Scientist: Here is the problem. This site offers an exposed strand edge, whose backbone wants a partner, beside a helix. Greasy side chains sit between the two, but glutamates and lysines ring them, so a binder must bury its hydrophobic parts while matching charges of both signs. The target is a dCMP deaminase family protein from a Neisseriaceae bacterium: MEYQQKWDQRLLDMAQFVSGWSKDPSTQVGAVIVDEDNRIVSVGYNGFAKKVKDCKNRLNNRDIKYKMIVHGEINAILFANKSTKGCTLYTYPFMPCSNCAPIIINSGIKRVVSYLDNNPRWTESFKLSTEQFSEAEVELILVERKKS
The starting binder, a 63-residue miniprotein, is: MSSRIRRGIIRLYWSDGEVEEVELEYDADESDDSEAYKEFREEAGRYYEIFLEKYKRRREEEQ

Here is the predicted structure of the unmutated complex.
């Protein structure tokens, strides 16, 4: 396995670990941002904004949750203490959605690494993300999960 | 002079260590309406679907 593929796998494992911190009852998302030397710049997981109560009646109401939740990759960008320009973003369990892609592009991230996901609910969104990343010269790396 | 050609790179890491790579190019000075720009855009989304279909086939073969 190539040197960078080994690091990409390690940092995806880290994103998976971070995803476990999320209180979302449905989908727990973890994100890790590294610089060009693979040093950690930031981590993030999906959740409500700081100081906004993430009580169960909000988290269990899908309409409310989807309107209030901040995606893990966006939190990772916002919580970085230095520029994310030229950085690599790792997300778990799947790639960023079409609404997050423009924010990732504008943050200066140049490389996105995520697992392939075959849930048909997300196919259109991930196609639009792929289109945006390609147009903006953000490299997209999709990883096949190993069998359980 | 800055490059007008933009390159979209999509890579797929297979679990056996194989890597597939697609590089798509378009001229940043093409109009929004040009068939060349529309094709670039559609091709990016199509390669996502191609990779997804290959992934599904490999999982079926392993069952």
């Amino acid at each position: 396995m190539e040197y960078q593929q080994k690091w990409d796998q390690r940092l995806l494992d880290m994103a998976q670990f971070v995803s476990g911190w999320s209180k979302d009852p449905s989908t727990q998302v973890g994100a890790v941002i590294v610089d060009e030397d693979n040093r950690i710049v930031s981590v993030g997981y999906n959740g409500f904004a700081k100081k906004v109560k993430d009580c169960k009646n909000r988290l269990n109401n899908r309409d409310i949750k989807y309107k209030m939740i901040v995606h893990g990759e966006i939190n990772a960008i916002l919580f970085a203490n230095k520029s994310t320009k030229g950085c690599t973003l790792y997300t778990y369990p799947f790639m960023p959605c079409s609404n997050c892609a423009p924010i990732i592009i504008n943050s200066g991230i140049k490389r996105v690494v995520s697992y392939l996901d075959n849930n048909p609910r997300w196919t259109e969104s991930f196609k639009l993300s792929t289109e945006q990343f390609s147009e903006a010269e953000v490299e997209l790396i999709l990883v096949e999960r190993k069998k359980s | 002079m800055s490059s007008r050609i933009r390159r979209g790179i999509i890579r797929l890491y297979w679990s056996d260590g194989e890597v597939e790579e697609v590089e798509l190019e378009y001229d940043a000075d093409e109009s929004d309406d040009s068939e060349a720009y529309k094709e670039f855009r559609e091709e990016a989304g199509r390669y996502y679907e191609i990779f997804l279909e290959k992934y599904k086939r490999r999982r079926e073969e392993e069952q």

Colleague: Remember that the structures and the outcomes are both computed: a structure prediction model judges each interface, and nothing is measured at the bench. Whether any of these designs really binds is unknown.

Scientist: The first variant carries S3R, A36S and Y48L. Is the set favourable or unfavourable for binding?

Colleague: Unfavourable, by a large margin in the prediction, so the start remains the best design so far. Y48, on the binder's helix, packs against the target's M95, F126, K127, T130 and L142. L48 has no steady contact, and the whole pose shifts. S3 in the loop and A36 on the helix touch nothing steadily before or after. Losing the aromatic ring may matter, though the three mutations aren't separated.

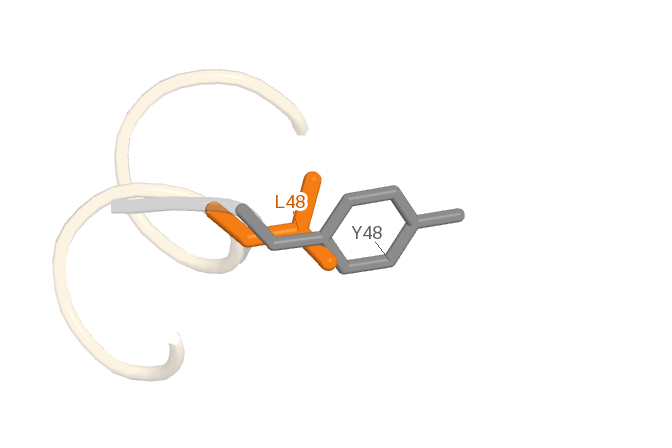
Close-up of Y48L, with the old side chain in gray and the new one in orange, the old binder laid onto the new pose; no target residue is close enough to be drawn. These views use one predicted model apiece and draw its polar contacts as dashes; the text goes by what most predictions agree on, which may be fewer bonds.

Scientist: Next, from the same start, Y48F, F51Y and E62K, all on the helix. Does this variant outperform the best design so far?

Colleague: No, it is predicted to do far worse, and the start stands. Y48 fills the pocket I just described, F51 grazes the target's L116 and L142, and E62 packs on K147 while sitting close to E144, a like charge. With the mutations, the model no longer places the binder confidently, so the new contacts can't be read and no single change can be blamed.

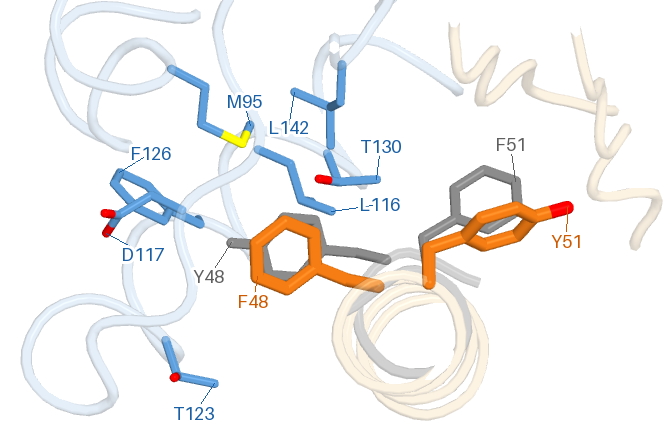
Close-up of Y48F and F51Y, with target residues including M95, L116, F126, T130 and L142.

Scientist: Now G45A, Y48F and E62M, again on the helix. Which ranks higher, this variant or the best design so far?

Colleague: Neither; the predictions put them about level, and the start is kept. F48 holds every contact Y48 had and adds L116, which suggests the tyrosine's hydroxyl isn't essential there. A45 now packs on K127, which G45 only brushed. M62 still packs on K147, but E62's backbone hydrogen bond to that residue is gone. Nearby, R59 gains a hydrogen bond to the backbone of R145.

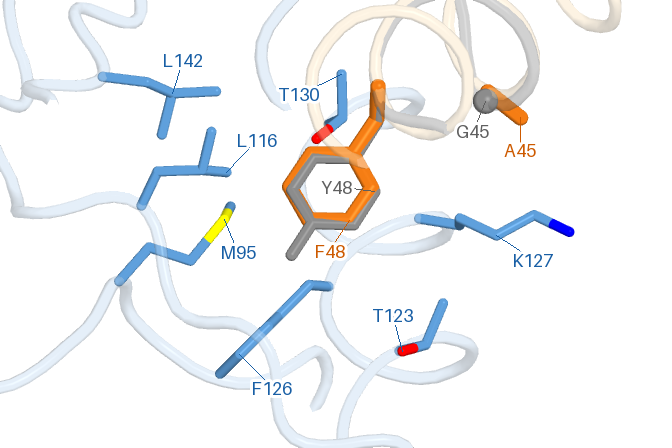
Close-up of Y48F and G45A, with target residues including M95, L116, F126, K127, T130 and L142.

Scientist: Four helix mutations come next: F40W, A44R, E49F and R58Y. Favourable or unfavourable?

Colleague: Unfavourable, and heavily so in the prediction; the start carries on. F40 packs on the target's S134 and E135, and A44 on E131. E49 makes a salt bridge with K127, and R58 makes one with E144. The variant has no reliable pose, but neither F49 nor Y58 carries a charge, so both salt bridges must go. That probably contributes.

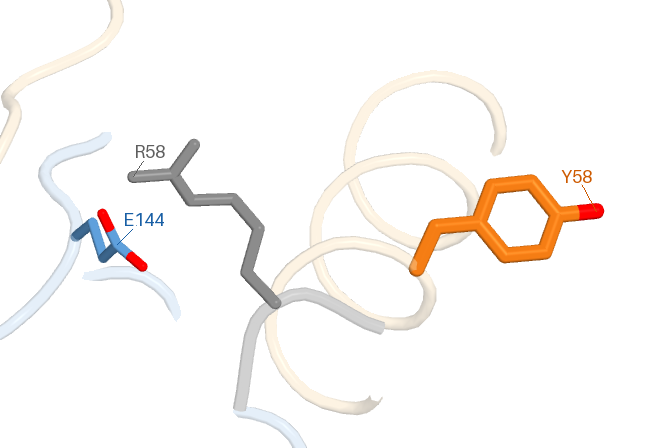
Close-up of R58Y, the variant laid onto the earlier design's pose, with the target's E144.

Scientist: Then I10H and W14R on the first strand, G17L on the second, and Y55P on the helix. Does it outperform the best design so far?

Colleague: No; it is predicted to be much weaker, and the start is unchanged. I10 packs on the target's T130, W14 on E144, and Y55 on L116, N118 and E144, while G17 merely skims Q5. None of the replacements can be placed with confidence. Proline disrupts helices, so Y55P is a likely contributor, but the other three aren't cleared.

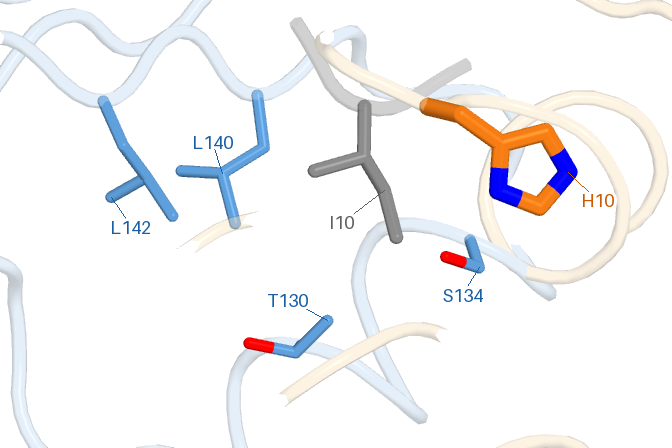
Close-up of I10H, the variant laid onto the earlier design's pose, with the target's T130, S134, L140 and L142.

Scientist: How does R11I on the first strand, with E49A, Y55V and R58Q on the helix, rank against the best design so far?

Colleague: The best design so far ranks far higher in the prediction and is retained. R11 pairs its charge with the target's E139, packs on I141, and hydrogen-bonds through its backbone to L140 and L142. E49 and R58 hold their salt bridges with K127 and E144, and Y55 covers L116, N118 and E144. The variant's pose is unreliable, but it gives up all three charge pairs at once, a plausible reason for the drop.

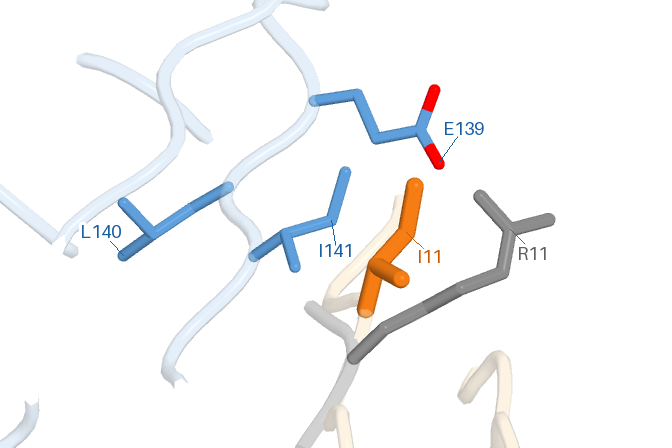
Close-up of R11I, the variant laid onto the earlier design's pose, with the target's E139, L140 and I141.

Scientist: Next, R7P at the start of the first strand, with R41N and E62F on the helix. Favourable or unfavourable?

Colleague: Unfavourable, with a large predicted loss; the start stays. R7's backbone hydrogen-bonds to the target's E137, and P7 makes no steady contact. Proline lacks the backbone N–H that strands use for pairing, which may be part of the trouble. R41 packs on E131, while N41 only grazes E131 and E135. F62 still packs on K147. The binder's Y26 also loses its packing on E135.

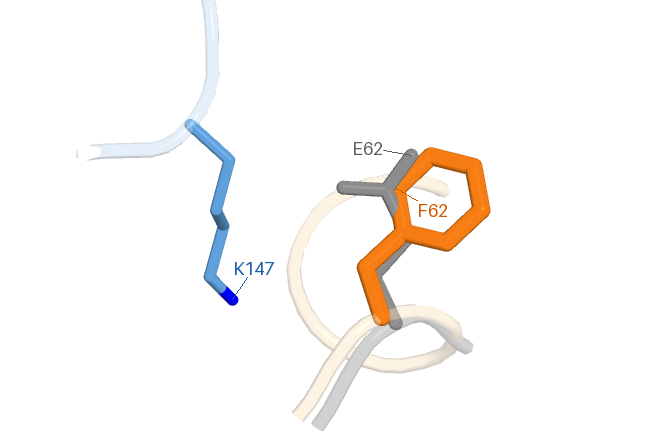
Close-up of E62F, with the target's K147.

Scientist: Then E25S on the second strand, D32G in a loop, and Y37F on the helix. Does this variant outperform the best design so far?

Colleague: Yes, it is predicted to be better, and it becomes the best design so far. The contacts don't explain why. Y37 packs on the target's E135 and hydrogen-bonds to it; F37 keeps only the packing. Residues 25 and 32 touch nothing steadily in either version. Perhaps shedding two negative charges helps a binder facing so many glutamates, but that is only an inference.

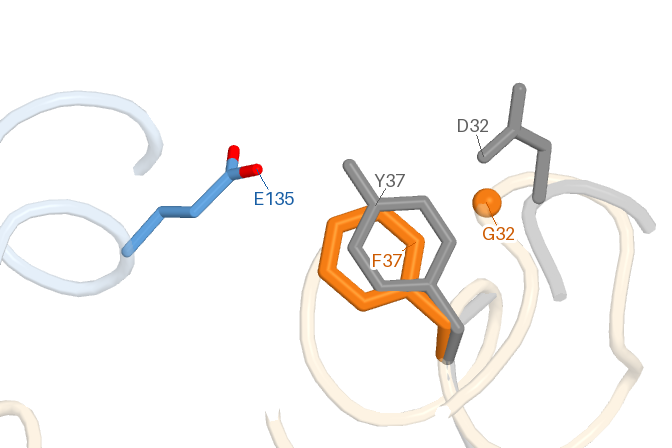
Close-up of Y37F and D32G, with the target's E135.

Scientist: Building on that one, R6G and I9L on the first strand, F40P and F51H on the helix. Which ranks higher?

Colleague: The best design so far, by a wide predicted margin, so it is kept. L9 does just what I9 did, packing on the target's E139 and pairing backbones with L140. G6 barely reaches E137, where R6 packed. P40 loses S134 and E135, and H51 loses its light touch on L116. F37 and R41 also let go of E135 and E131. New packing by R11 on M1, W14 on L116 and Y26 on S134 doesn't make up for it. A proline within the helix is a reasonable suspect.

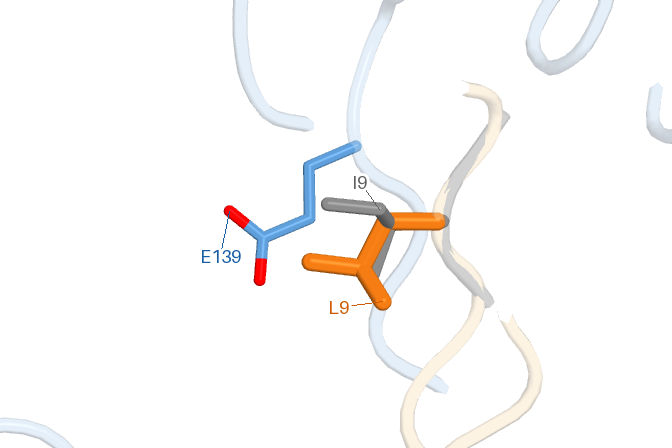
Close-up of I9L, with the target's E139.

Scientist: Now R6E and Y13F on the first strand, G45I and L52I on the helix. Favourable or unfavourable?

Colleague: Unfavourable, and strongly so in the prediction; nothing is carried forward. R6 packs on the target's E137. Y13 packs on Q5, D8, I141 and V143, hydrogen-bonds to D8 and R111, and pairs backbones with L142 and E144. L52 packs on N118, and G45 brushes K127. In the variant the binder sits differently, and all four positions lose steady contact. R6E sets a negative charge against E137, which may help push it away.

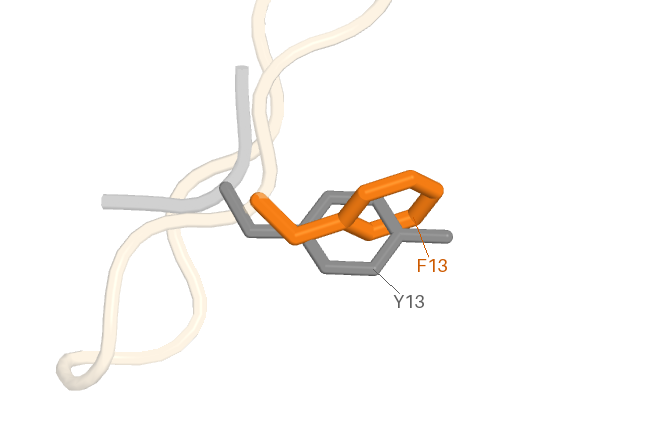
Close-up of Y13F, the old binder laid onto the new pose; no target residue is close enough to be drawn.

Scientist: Next, L12K on the first strand, with E49K and L52F on the helix. Does it outperform the best design so far?

Colleague: No, the prediction has it far behind, and the best design so far holds. K12 still packs on the target's L116 and L142, as L12 did. F52 keeps N118 and adds D117, and Y48 gains L116, though K56 loses N118. The clearest loss is at 49: E49's salt bridge with K127 disappears, and K49 brings a like charge instead. That is the likeliest reason, though not an isolated one.

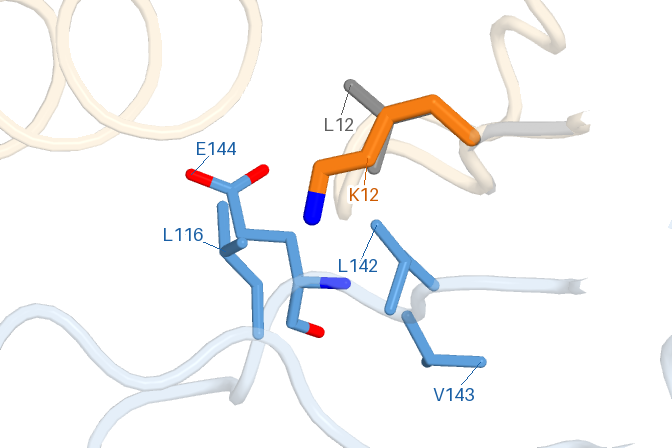
Close-up of L12K, with the target's L116, L142, V143 and E144.

Scientist: Three more on the helix: Y48F, F51M and L52A. How does this variant rank against the best design so far?

Colleague: Well below it in the prediction, so there is no update. Y48 sits in its pocket of M95, F126, K127, T130 and L142, F51 touches L116 lightly, and L52 packs on N118. The variant yields no trustworthy pose. Y48F was level in an earlier combination, so it seems unlikely to be enough alone. The smaller A52 may leave N118 poorly covered.

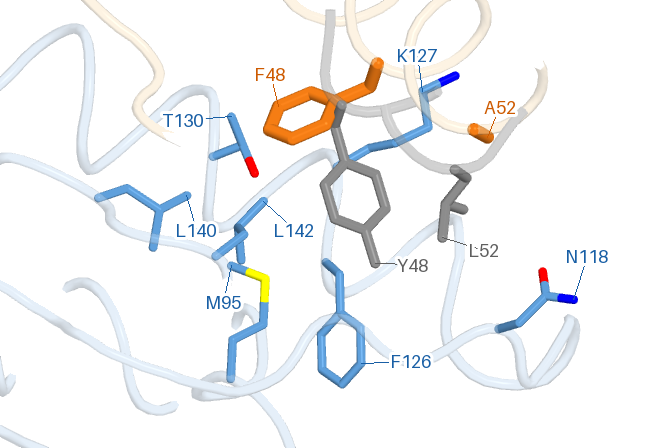
Close-up of Y48F and L52A, the variant laid onto the earlier design's pose, with target residues including M95, N118, F126, K127, T130 and L142.

Scientist: Then L12A and Y13V on the first strand, with F37A on the helix. Favourable or unfavourable?

Colleague: Neither; it is predicted to be about level, and the best design so far is kept. A12 only grazes L142. V13 keeps the backbone pairing with L142 and E144 and the packing on V143, but loses Q5, D8, I141 and R111. A37 loses E135, and so does the binder's Y26. In return, W14 packs on L116, and R41 swaps E131 for a salt bridge with E135. That new charge pair may offset some of the losses.

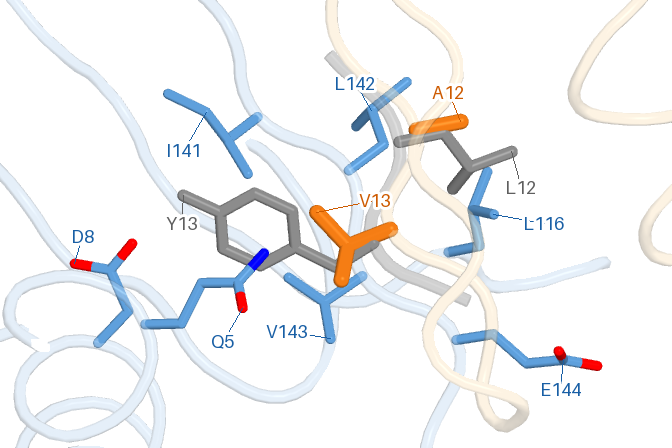
Close-up of Y13V and L12A, with target residues including Q5, D8, L116, I141, L142 and V143.

Scientist: Next, R11A and L12P on the first strand, with R41K on the helix. Does it outperform the best design so far?

Colleague: No; it is predicted to be far weaker, and the best design so far remains. R11 provides the salt bridge with E139 and backbone pairing with L140 and L142, L12 packs on L116 and L142, and R41 packs on E131. The variant can't be placed reliably. A11 has no charge to offer E139, and proline suits a pairing strand badly, so either could contribute.

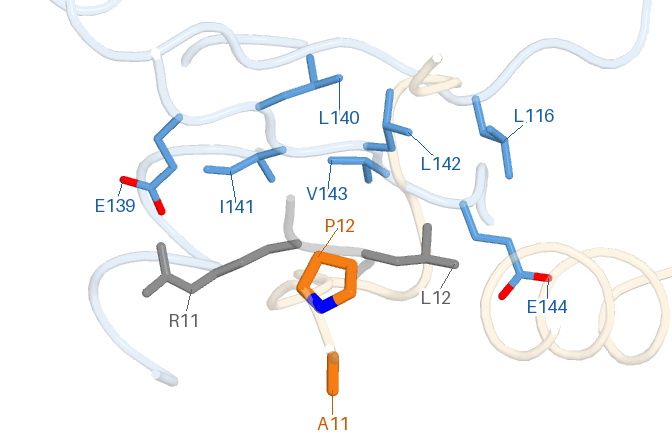
Close-up of L12P and R11A, the variant laid onto the earlier design's pose, with target residues including L116, E139, L140, I141 and L142.

Scientist: Now L12A on the first strand, with F51Y, R59Q and E62Q on the helix. Which ranks higher?

Colleague: The variant, in the prediction, and it becomes the best design so far. A12 barely meets L142, but W14 now packs on L116. Y51 grazes L116 and L142. Q59 hydrogen-bonds to E144, where R59 only brushed R145 and K147. Q62 still packs on K147 without setting a negative charge near E144, a likely benefit, though the four mutations share the credit.

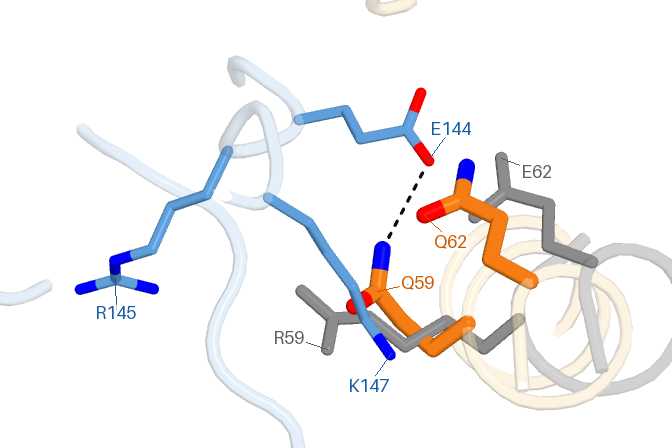
Close-up of E62Q and R59Q, with the target's E144, R145 and K147.

Scientist: From there, V19A and Y26F on the second strand, with R41A on the helix. Favourable or unfavourable?

Colleague: Unfavourable, with a large predicted drop, so the mutations are dropped. V19 packs on the target's Q5. Y26 packs on E135 and hydrogen-bonds to its backbone, which F26 cannot do without the hydroxyl. R41 only grazes E131. The variant has no dependable pose. Since Y26 lost its E135 contacts in an earlier variant that stayed level, that loss alone doesn't explain the result.

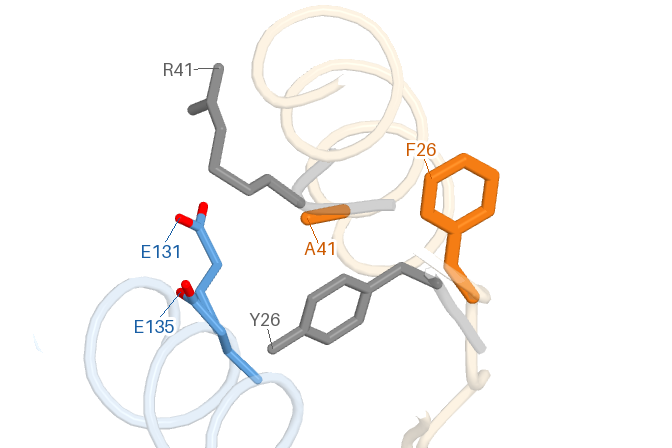
Close-up of Y26F and R41A, the variant laid onto the earlier design's pose, with the target's E131 and E135.

Scientist: So which design finishes on top?

Colleague: The one with L12A, F51Y, R59Q and E62Q added to E25S, D32G and Y37F. It is predicted to be better than the start, with a confident interface: MSSRIRRGIIRAYWSDGEVEEVELSYDADESGDSEAFKEFREEAGRYYEIYLEKYKRRQEEQQ

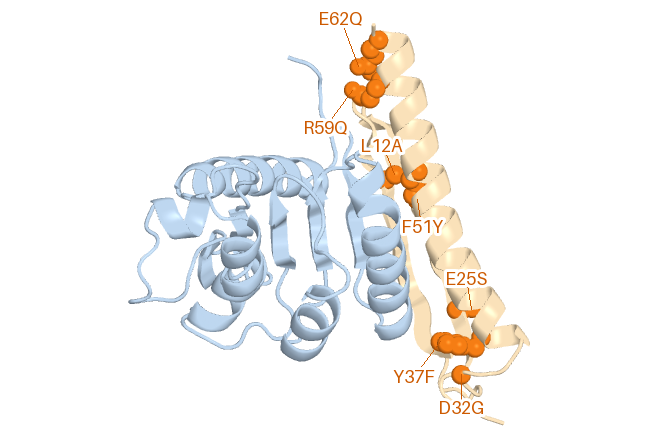
The whole final complex, target in pale blue and binder in pale orange, with the side chains that differ from the start as orange spheres.

Scientist: What does this target want from a binder?

Colleague: First, the predictions favor a first strand whose backbone pairs with L140, L142 and E144. Proline at 7 or 12 appears only in variants that fall far behind. R11 suits E139, and R6 suits E137; replacements at either position also appear only in poor variants, always in company. Position 12 tolerates a small alanine, and 13 may accept valine if the backbone pairing survives.

On the helix, the predictions favor an aromatic residue at 48 for the pocket of M95, F126, K127, T130 and L142. Tyrosine serves, phenylalanine can, and leucine looks poor. They also favor a negative charge at 49 for K127, a positive one at 58 for E144, an aromatic at 55 over L116 and N118, leucine at 52 against N118, and phenylalanine at 40 beside S134 and E135. At 62, an uncharged glutamine seems to suit a spot between E144 and K147.

What to avoid is proline in the pairing strand or the helix, glutamate facing E137, and lysine facing K127. Most of these mutations were tried together, so treat each lesson as a lead, not a proven rule.